How can a binder cover an oily patch of protein while also suiting the charged groups around it? That is the problem posed by this mostly helical site on a DNA-binding helix-turn-helix protein from Anaerofustis stercorihominis. The binder is a nanobody. Every structure and outcome here is computed, and none is measured.

Target sequence: MHAIYKSDTSLISAITKRIIRISEERKISIHSLAESSGIPPTTVYSLFDGKSQNPGIGVIYSLSRALDMKMDEFFSCDEMEELYKSELK

Starting nanobody: QVQLVESGGGLVQAGDSLRLSCAASGRTSSTFLMGWFRQAPGKERERVASIIIGIGVTDYADSVKGRFTISRDNAKRTLYLQMNTLKPEDTAVYYCAAEGYDGETYWGQGTQVTVSS

Modelled complex:
């Protein structure tokens, strides 16, 4: 809820960082990841163009499956922890 | 097609600062992710910093957090890496890279940074 209101540590920021860090660790491009997921590359790219602030859970699920990760593994990361902390007051 | 040309490398002493530049030309509007990578002799190329063009989100390798800052001047089509508090282990060839919506990754030719102790 609060993450939707466009902080510098927004939900979309955390998710895109997670995707980029994993792609770098595995030496794959975002395009290659999109092809492996079965999601149109344009849908994946919309996470990065500033137009989508609430990525669909199905998109995230498909990406995590292409990475051979469970959803909990995808979200158990520093990026999501930092988002949580940024919203504590 | 995107062409990337790095500049600003050189020989400096530990503790000094340098700013690297990467001039981008061609279909630069087709790129969504840019970054700086480095490769020391005998080592694999590693990511130093990245920036998502459309939303401005940056990220850094743990080894450079707090010392390096990536930024971009959209008007000049130029990516920067401000490197402060340089250490000998930062010695490497630094590469600018961009990933495009076409699925291609574009690389510059690299610029040498040497940090003497």
């Amino acid at each position: 809820m609060h993450a939707i209101y466009k902080s510098d540590t927004s939900l979309i920021s955390a998710i895109t960082k997670r995707i980029i860090r994993i792609s770098e660790e595995r030496k794959i491009s975002i395009h290659s990841l999109a092809e492996s997921s079965g999601i149109p590359p344009t849908t994946v790219y919309s996470l990065f163009d500033g137009k989508s602030q609430n990525p669909g859970i199905g998109v995230i699920y498909s990406l995590s499956r292409a990475l051979d990760m469970k959803m909990d593994e995808f979200f158990s990361c520093d990026e999501m922890e930092e988002l949580y902390k940024s919203e504590l007051k | 097609q995107v062409q990337l040309v790095e500049s600003g490398g050189g020989l400096v002493q530990a503790g000094d600062s340098l700013r690297l530049s990467c001039a981008a030309s061609g279909r630069t509007s087709s790129t969504f992710l840019m970054g700086w990578f480095r490769q020391a002799p005998g080592k694999e190329r590693e990511r130093v910093a990245s920036i998502i063009i459309g939303i401005g989100v940056t990220d850094y390798a743990d080894s450079v957090k707090g010392r390096f800052t990536i930024s971009r001047d959209n008007a000049k089509r130029t990516l920067y890496l401000q490197m402060n508090t340089l250490k000998p282990e930062d010695t490497a060839v630094y590469y600018c890279a961009a990933e495009g919506y076409d699925g291609e990754t574009y690389w510059g030719q690299g610029t040498q940074v040497t940090v003497s102790s």

Numbering runs sequentially along each chain, not by an antibody scheme. The nanobody's binding loops are CDR1, CDR2 and CDR3. At the start, its Phe32, Leu33 and Ile52 together cover target Thr16, Ile20, Ile30, Tyr45 and Phe48. Binder Tyr101 also meets target Tyr45, and binder Asp59 forms a salt bridge with target Arg21.

All substitutions are in the binder. Each candidate is built on and compared with the best design so far, called the template.

## Candidate 1

Q: What does p.Ser50Thr + p.Ile55Leu do in CDR2?

A: The pair is predicted to boost binding, and this candidate becomes the template. Binder Ile55 only grazes the target, whereas Leu55 rests against target Ile12, Thr16, Phe48 and Gly50. Position 50 hardly reaches target Ile20 either way. Branching farther from the backbone may let leucine fit this surface better, though neither substitution is tested alone.

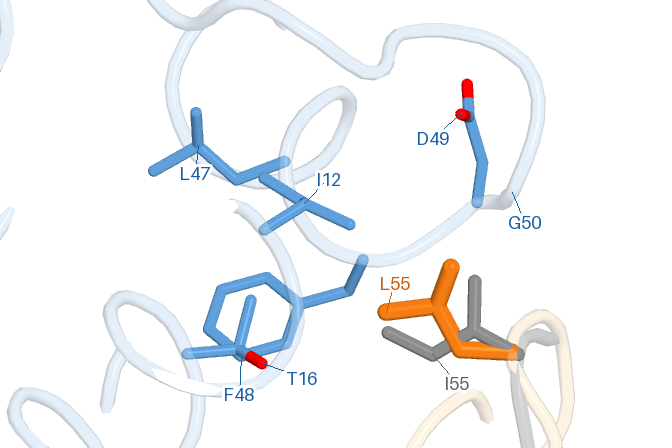
The p.Ile55Leu site, with the old side chain gray, the new one orange, and target residues including Ile12, Thr16 and Phe48 blue. Throughout, dashed lines are the polar contacts of just the one model drawn; only those that persist from model to model count as bonds in the text.

## Candidate 2

Q: How does p.Leu55Glu + p.Tyr101Trp fare across CDR2 and CDR3?

A: It is far inferior by the score. In the template, Leu55 covers a largely nonpolar patch and Tyr101 lies against target Tyr45. The candidate cannot be placed reliably, so a buried charge or an oversized ring is only a possible cause.

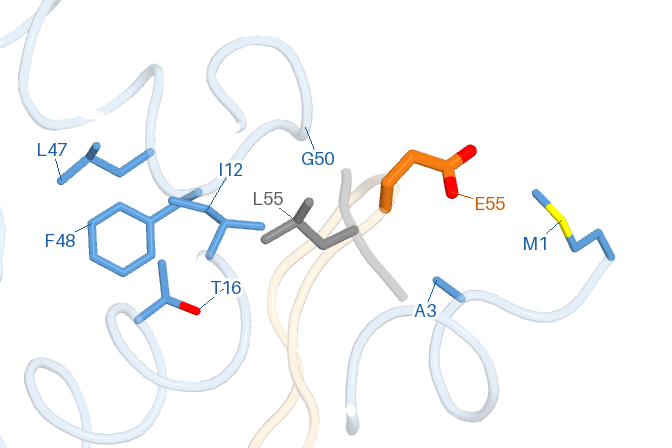
The p.Leu55Glu site with target Ile12, Thr16 and Phe48.

## Candidate 3

Q: What follows from p.Val57Lys in CDR2?

A: The modelled interaction gets weaker. Valine sits against target Ser13 and Lys17. Lysine touches target Asp8 and Ser13 but brings its positive charge near Lys17, and the nanobody shifts. Repulsion plausibly contributes, despite a new salt bridge from binder Asp59 to that same target lysine.

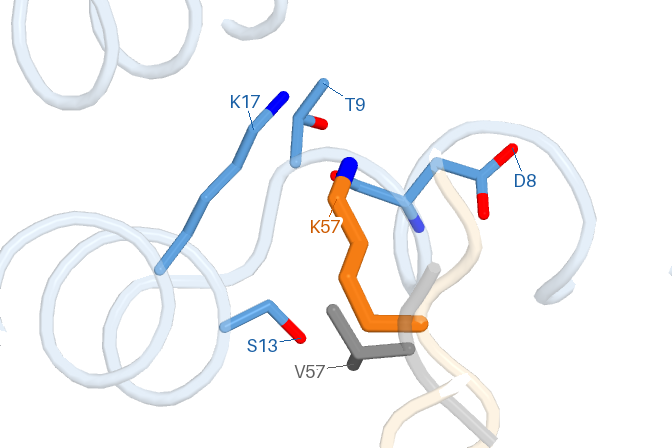
The p.Val57Lys site with target Asp8, Ser13 and Lys17.

## Candidate 4

Q: What happens when p.Leu33Phe adds a ring to CDR1?

A: This candidate is predicted to bind more weakly. Both side chains contact target Ile20, so the ring finds no new partner. Meanwhile binder Arg47 loses target Glu24, and binder Leu55 loses target Ile12, suggesting that the extra bulk disturbs the fit elsewhere.

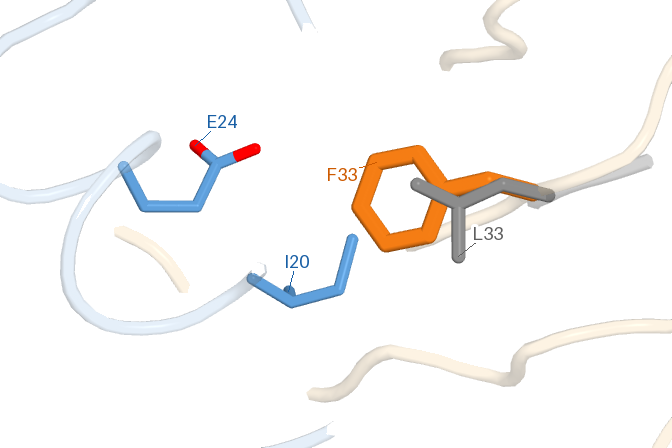
The p.Leu33Phe site with target Ile20 and Glu24.

## Candidate 5

Q: What comes of p.Leu33Gln + p.Thr58Leu + p.Gly100Arg, one substitution in each loop?

A: Predicted binding is about the same, and the template stays. Binder Gln33 only skims target Ile20, and binder Arg100 finds no lasting partner. The nanobody shifts, gaining hydrogen bonds from its backbone at Leu58 and Tyr101 to target Lys17 and Ile30, respectively. These gains may offset the lost packing.

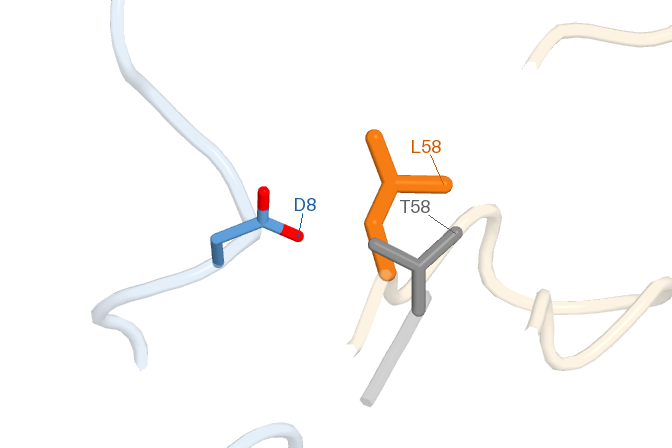
The p.Thr58Leu site with target Asp8.

## Candidate 6

Q: How does p.Thr50Asn + p.Gly54Pro + p.Tyr101Glu compare with the template?

A: The modelled interaction gets much weaker. In CDR2, Asn50 stays marginal and Pro54 gains contact with target Phe48 and Asp49, while binder Leu55 loses target Ile12. Binder Glu101 still meets target Tyr45. Losing an aromatic ring or stiffening the loop could be costly, but the effects cannot be separated.

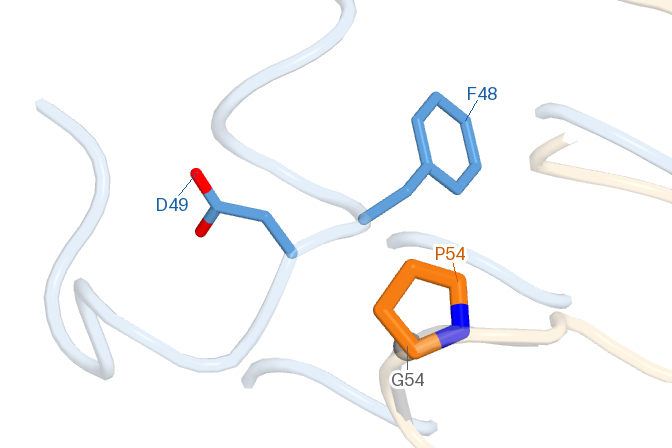
The p.Gly54Pro site with target Phe48 and Asp49.

## Candidate 7

Q: What is the effect of p.Gly54Tyr + p.Asp59Tyr + p.Glu99Lys in CDR2 and CDR3?

A: The combination is predicted to diminish binding sharply. It replaces binder Asp59, which pairs with target Arg21, and binder Glu99, which hydrogen-bonds to the backbone of target Ile30 and His31. It also adds bulk near target Phe48. No trustworthy arrangement emerges to show which change matters.

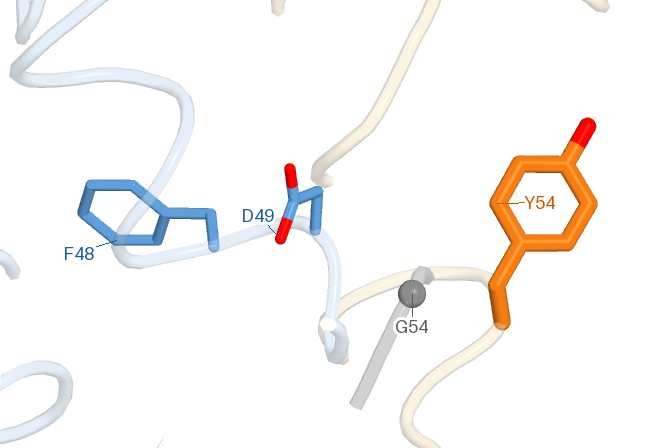
The p.Gly54Tyr site, overlaid on the template's pose, with target Phe48 and Asp49.

## Candidate 8

Q: What does p.Thr58Leu do by itself?

A: It leaves predicted binding essentially unchanged and is not carried forward. Threonine and leucine both merely brush target Asp8 and Lys17, so this CDR2 side chain seems to contribute little.

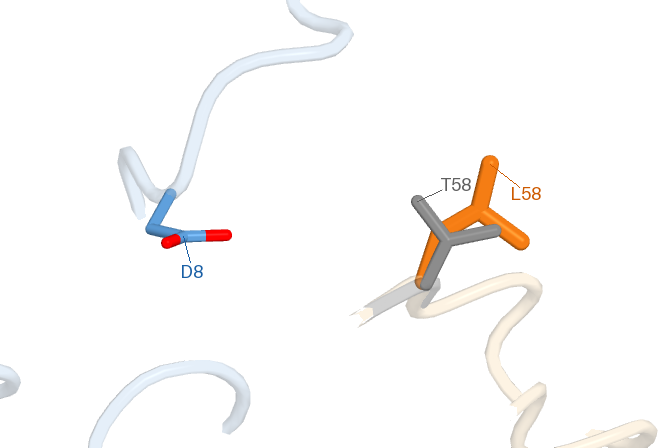
The p.Thr58Leu substitution beside target Asp8.

## Candidate 9

Q: Where does p.Val57Gln + p.Tyr101Met lead?

A: The candidate is predicted to bind far more weakly. Binder Gln57 adds hydrogen bonds to target Thr16 and the Ser13 backbone, and binder Met101 keeps contact with target Tyr45. However, binder Ile52 and Leu55 lose target Thr16 and Ile12, respectively. New hydrogen bonds replace bonds to water, so they may not repay lost packing and a missing ring.

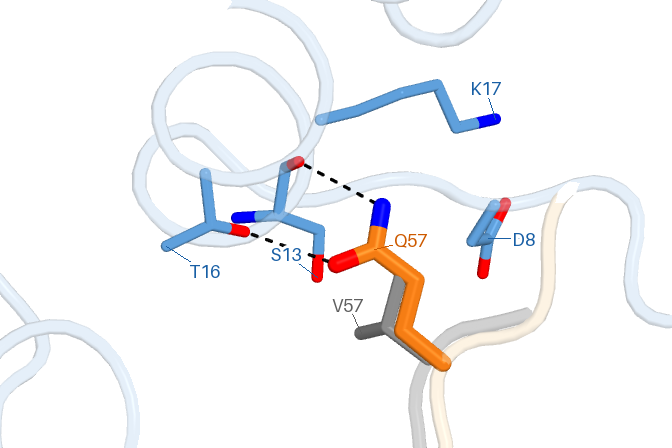
The p.Val57Gln site with target Ser13, Thr16 and Lys17.

## Candidate 10

Q: What happens when p.Glu99Arg reverses a charge in CDR3?

A: The nanobody is predicted to bind far more tightly, and this becomes the template. Glutamate's contacts with target Ser29, Ile30 and His31 give way to a salt bridge between arginine and target Glu24.

The nanobody also settles differently. Its Phe32 trades target Tyr45 for Ile20, and its backbone at Thr58 and Tyr101 hydrogen-bonds to target Lys17 and the Ile30 backbone, respectively. Binder Arg47 and Ile52 give up their respective contacts with target Glu24 and Thr16. The gain probably reflects both the charge pairing and the new seating, in which the target backbone at Ile30 still has a partner.

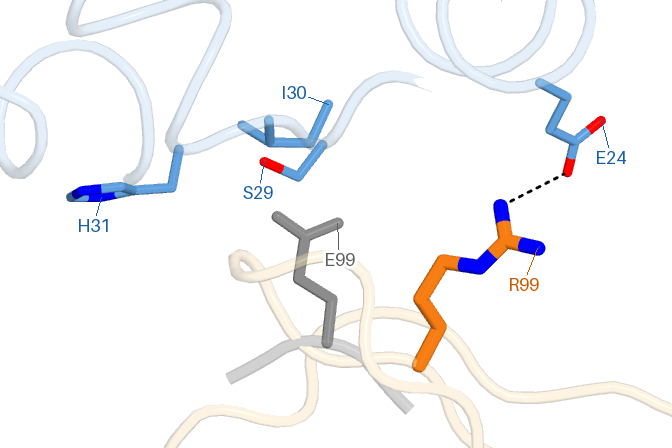
The p.Glu99Arg site with target Glu24, Ser29, Ile30 and His31.

## Candidate 11

Q: How does CDR2 respond to p.Gly54Ile?

A: The result is inferior by the score. Isoleucine presses against target Asp49, which glycine scarcely reaches. Binder Ile52 regains target Thr16, but binder Leu55 loses it, and binder Tyr101 loses a hydrogen bond to the backbone of target Tyr45. An oily group beside an acid seems poor compensation for disturbing those contacts.

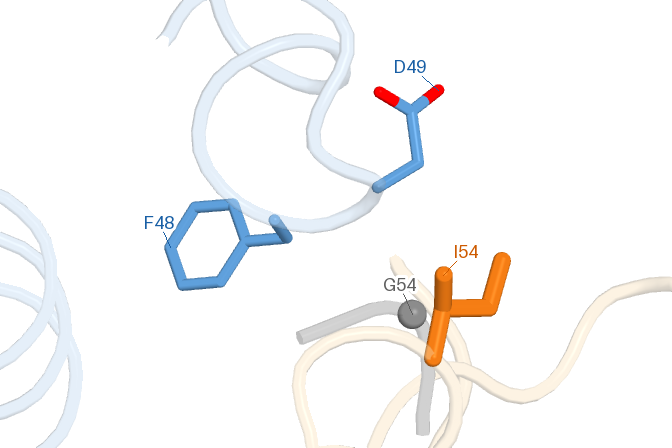
The p.Gly54Ile site with target Phe48 and Asp49.

## Candidate 12

Q: What does p.Leu33Asn + p.Gly103Arg bring to CDR1 and CDR3?

A: It is predicted to diminish binding greatly. Binder Arg103 gains contact with target Ser29, but the polar Asn33 nearly loses leucine's contact with target Ile20. Uncovering that nonpolar residue may hurt, although glutamine is tolerated in candidate 5 and the arginine could also be responsible.

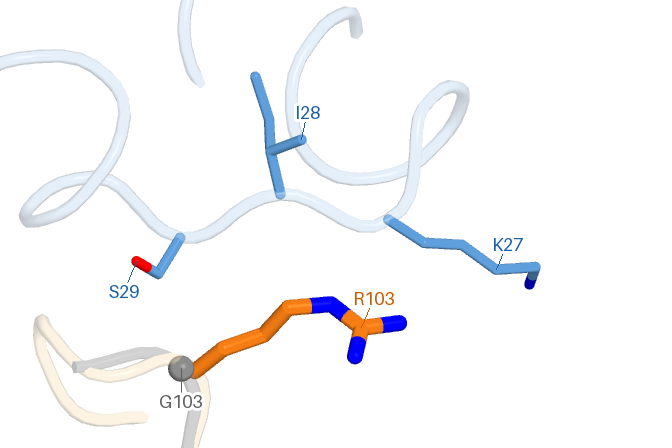
The p.Gly103Arg site with target Lys27, Ile28 and Ser29.

## Candidate 13

Q: And p.Leu33Trp + p.Gly103Asp at the same positions?

A: Here too the modelled interaction gets much weaker. Despite its size, tryptophan only grazes target Ile20 and Glu24. Aspartate meets target Ser29, while binder Tyr101 loses its bond to the backbone of target Tyr45. Shape may count for more than size at position 33, though either substitution could cause the decline.

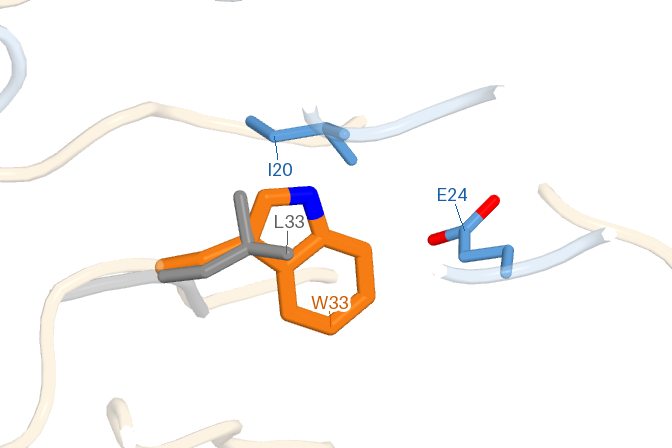
The p.Leu33Trp site with target Ile20 and Glu24.

## Candidate 14

Q: How does p.Ile52Trp + p.Leu55Ile + p.Asp102Tyr turn out?

A: By the score, it is far inferior. Binder Trp52 reaches target Thr16 and Lys17 and keeps Ile20, but leaves Phe48. Position 55 moves from target Thr16 and Phe48 to Asp49 and Gly50, and Tyr102 in CDR3 gains target His31. Both CDR2 side chains thus abandon the target's Phe48, which may outweigh the added contacts.

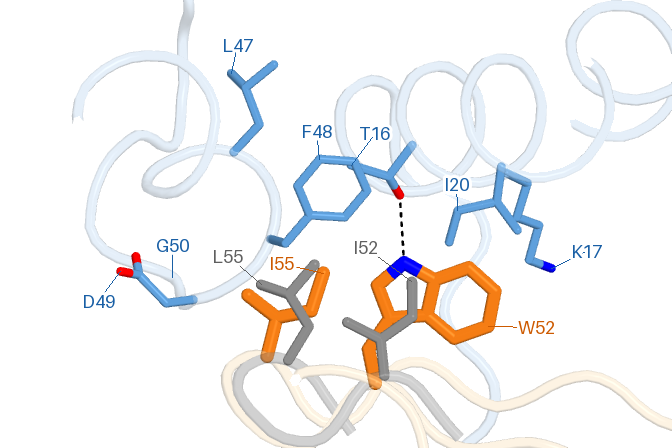
The p.Ile52Trp + p.Leu55Ile sites with target Thr16, Lys17, Ile20, Phe48 and Asp49.

## Candidate 15

Q: What results from p.Ile52Phe + p.Tyr101Trp?

A: This candidate is predicted to bind much more weakly. The template's Ile52 contacts target Ile20 and Phe48, and its Tyr101 now nestles among target Ile30, Tyr45 and Phe48. Larger side chains might crowd this region, but the modelled placement is too uncertain to tell.

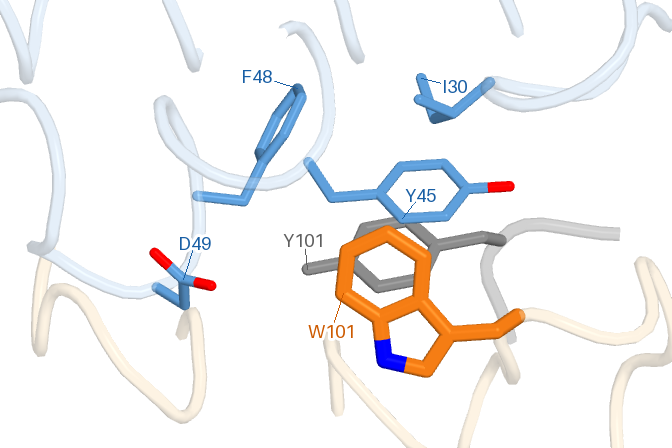
The p.Tyr101Trp site, overlaid on the template's pose, with target Ile30, Tyr45 and Phe48.

## Candidate 16

Q: What about p.Leu33Met + p.Val57Pro + p.Arg99Val, spanning all three loops?

A: Together they are predicted to diminish binding markedly. Methionine keeps contact with target Ile20, but proline loses target Lys17, and valine cannot form the salt bridge to target Glu24. These losses plausibly outweigh a new backbone hydrogen bond between binder Leu55 and target Phe48.

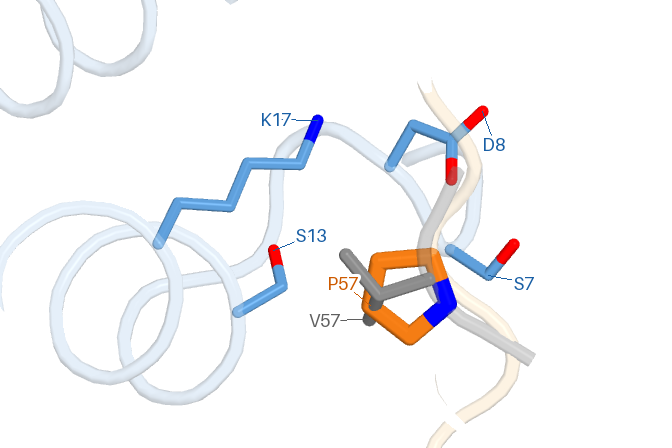
The p.Val57Pro site with target Asp8, Ser13 and Lys17.

## Candidate 17

Q: How does p.Phe32Tyr + p.Val57Thr + p.Thr105Glu fare?

A: The modelled interaction gets stronger, and all three substitutions enter the template. Binder Tyr32 keeps phenylalanine's contacts with target Ile20, Ile30 and Phe48. Threonine, shaped much like valine, stays against target Ser13 and Lys17 while adding a hydrogen bond to Ser13. Position 105 in CDR3 has no stable partner before or after.

Elsewhere, binder Arg99 fits more closely against target Glu24, and binder Thr58 loses its bond to target Lys17. Adding a hydrogen bond while preserving shape is a plausible benefit, but no substitution can take sole credit.

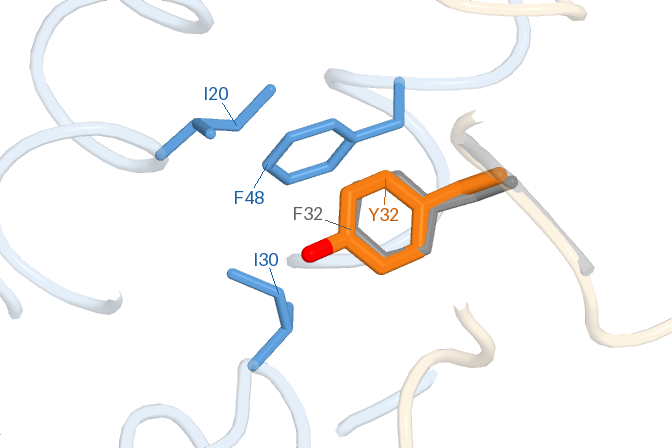
The p.Phe32Tyr site with target Ile20, Ile30 and Phe48.

## Candidate 18

Q: What follows from p.Gly54Leu + p.Tyr101Asn + p.Asp102His?

A: The candidate is far inferior by the score. The template's Gly54 and Asp102 have little target contact, whereas its Tyr101 lies against target Ile30, Tyr45 and Phe48. Asparagine is unlikely to fill that space, though without a dependable model of the complex this remains conjecture.

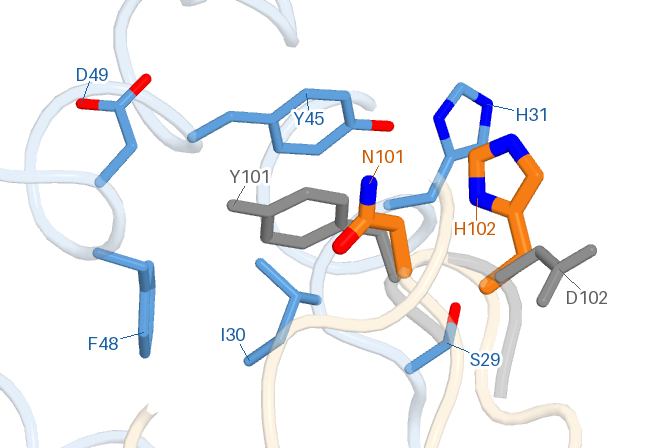
The p.Tyr101Asn + p.Asp102His sites, overlaid on the template's pose, with target Ile30, His31, Tyr45 and Phe48.

## Candidate 19

Q: What does p.Ile52Met + p.Gly54Asp + p.Thr58Val do within CDR2?

A: It is predicted to diminish binding substantially. Binder Met52 meets target Thr16 instead of Ile20, binder Asp54 lies against target Asp49, and binder Val58 remains peripheral. The binder also loses its Leu33 contact with target Ile20, its Leu55 contact with target Thr16, and its Thr57 hydrogen bond. Poorer nonpolar coverage and two neighbouring acids are both possible causes.

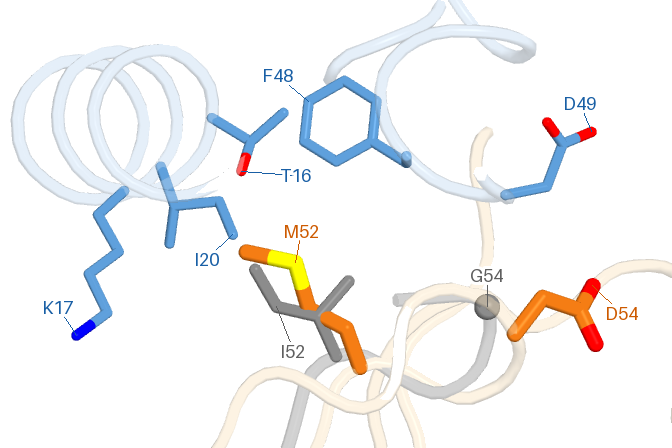
The p.Ile52Met + p.Gly54Asp sites with target Thr16, Ile20, Phe48 and Asp49.

## What the predictions favor

The best design is candidate 17, which is predicted to bind far more tightly than the starting nanobody. It carries p.Phe32Tyr + p.Ser50Thr + p.Ile55Leu + p.Val57Thr + p.Glu99Arg + p.Thr105Glu.

Final sequence: QVQLVESGGGLVQAGDSLRLSCAASGRTSSTYLMGWFRQAPGKERERVATIIIGLGTTDYADSVKGRFTISRDNAKRTLYLQMNTLKPEDTAVYYCAARGYDGEEYWGQGTQVTVSS

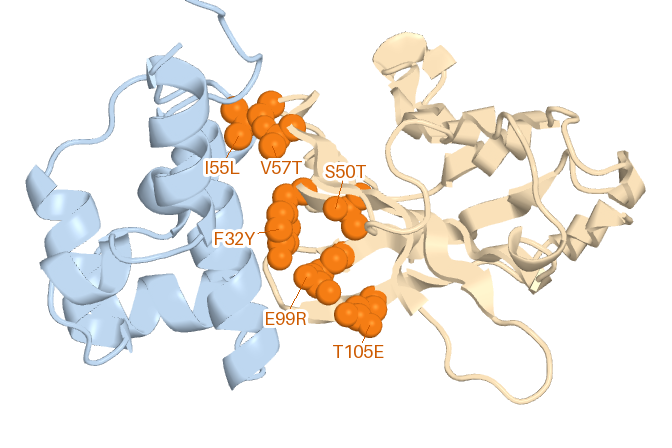
The whole final complex, with the target pale blue, the binder pale orange, and side chains that differ from the start as orange spheres.

The predictions favor close coverage of the target's nonpolar patch. Medium-sized aliphatic residues, binder Leu33 and Ile52, cover target Ile20, while binder Leu55 meets target Ile12, Thr16 and Phe48. Aromatic binder Tyr32 and Tyr101 cover target Ile30 and Phe48, and the latter tyrosine also hydrogen-bonds to the target backbone at Ile30, His31 and Tyr45.

Around that patch, they favor arginine at binder position 99, opposite target Glu24, which is the clearest gain from a single substitution. At binder position 57 they favor a small branched residue such as threonine, beside target Ser13 and Lys17.

Single substitutions argue against lysine at binder position 57, phenylalanine at 33 and isoleucine at 54. Every candidate that replaces binder Ile52, Gly54 or Tyr101 is inferior by the score, although nearly all carry other changes too. The predictions therefore favor keeping those residues, and avoiding extra bulk or new polar contacts that cost the binder its fit against the nonpolar patch.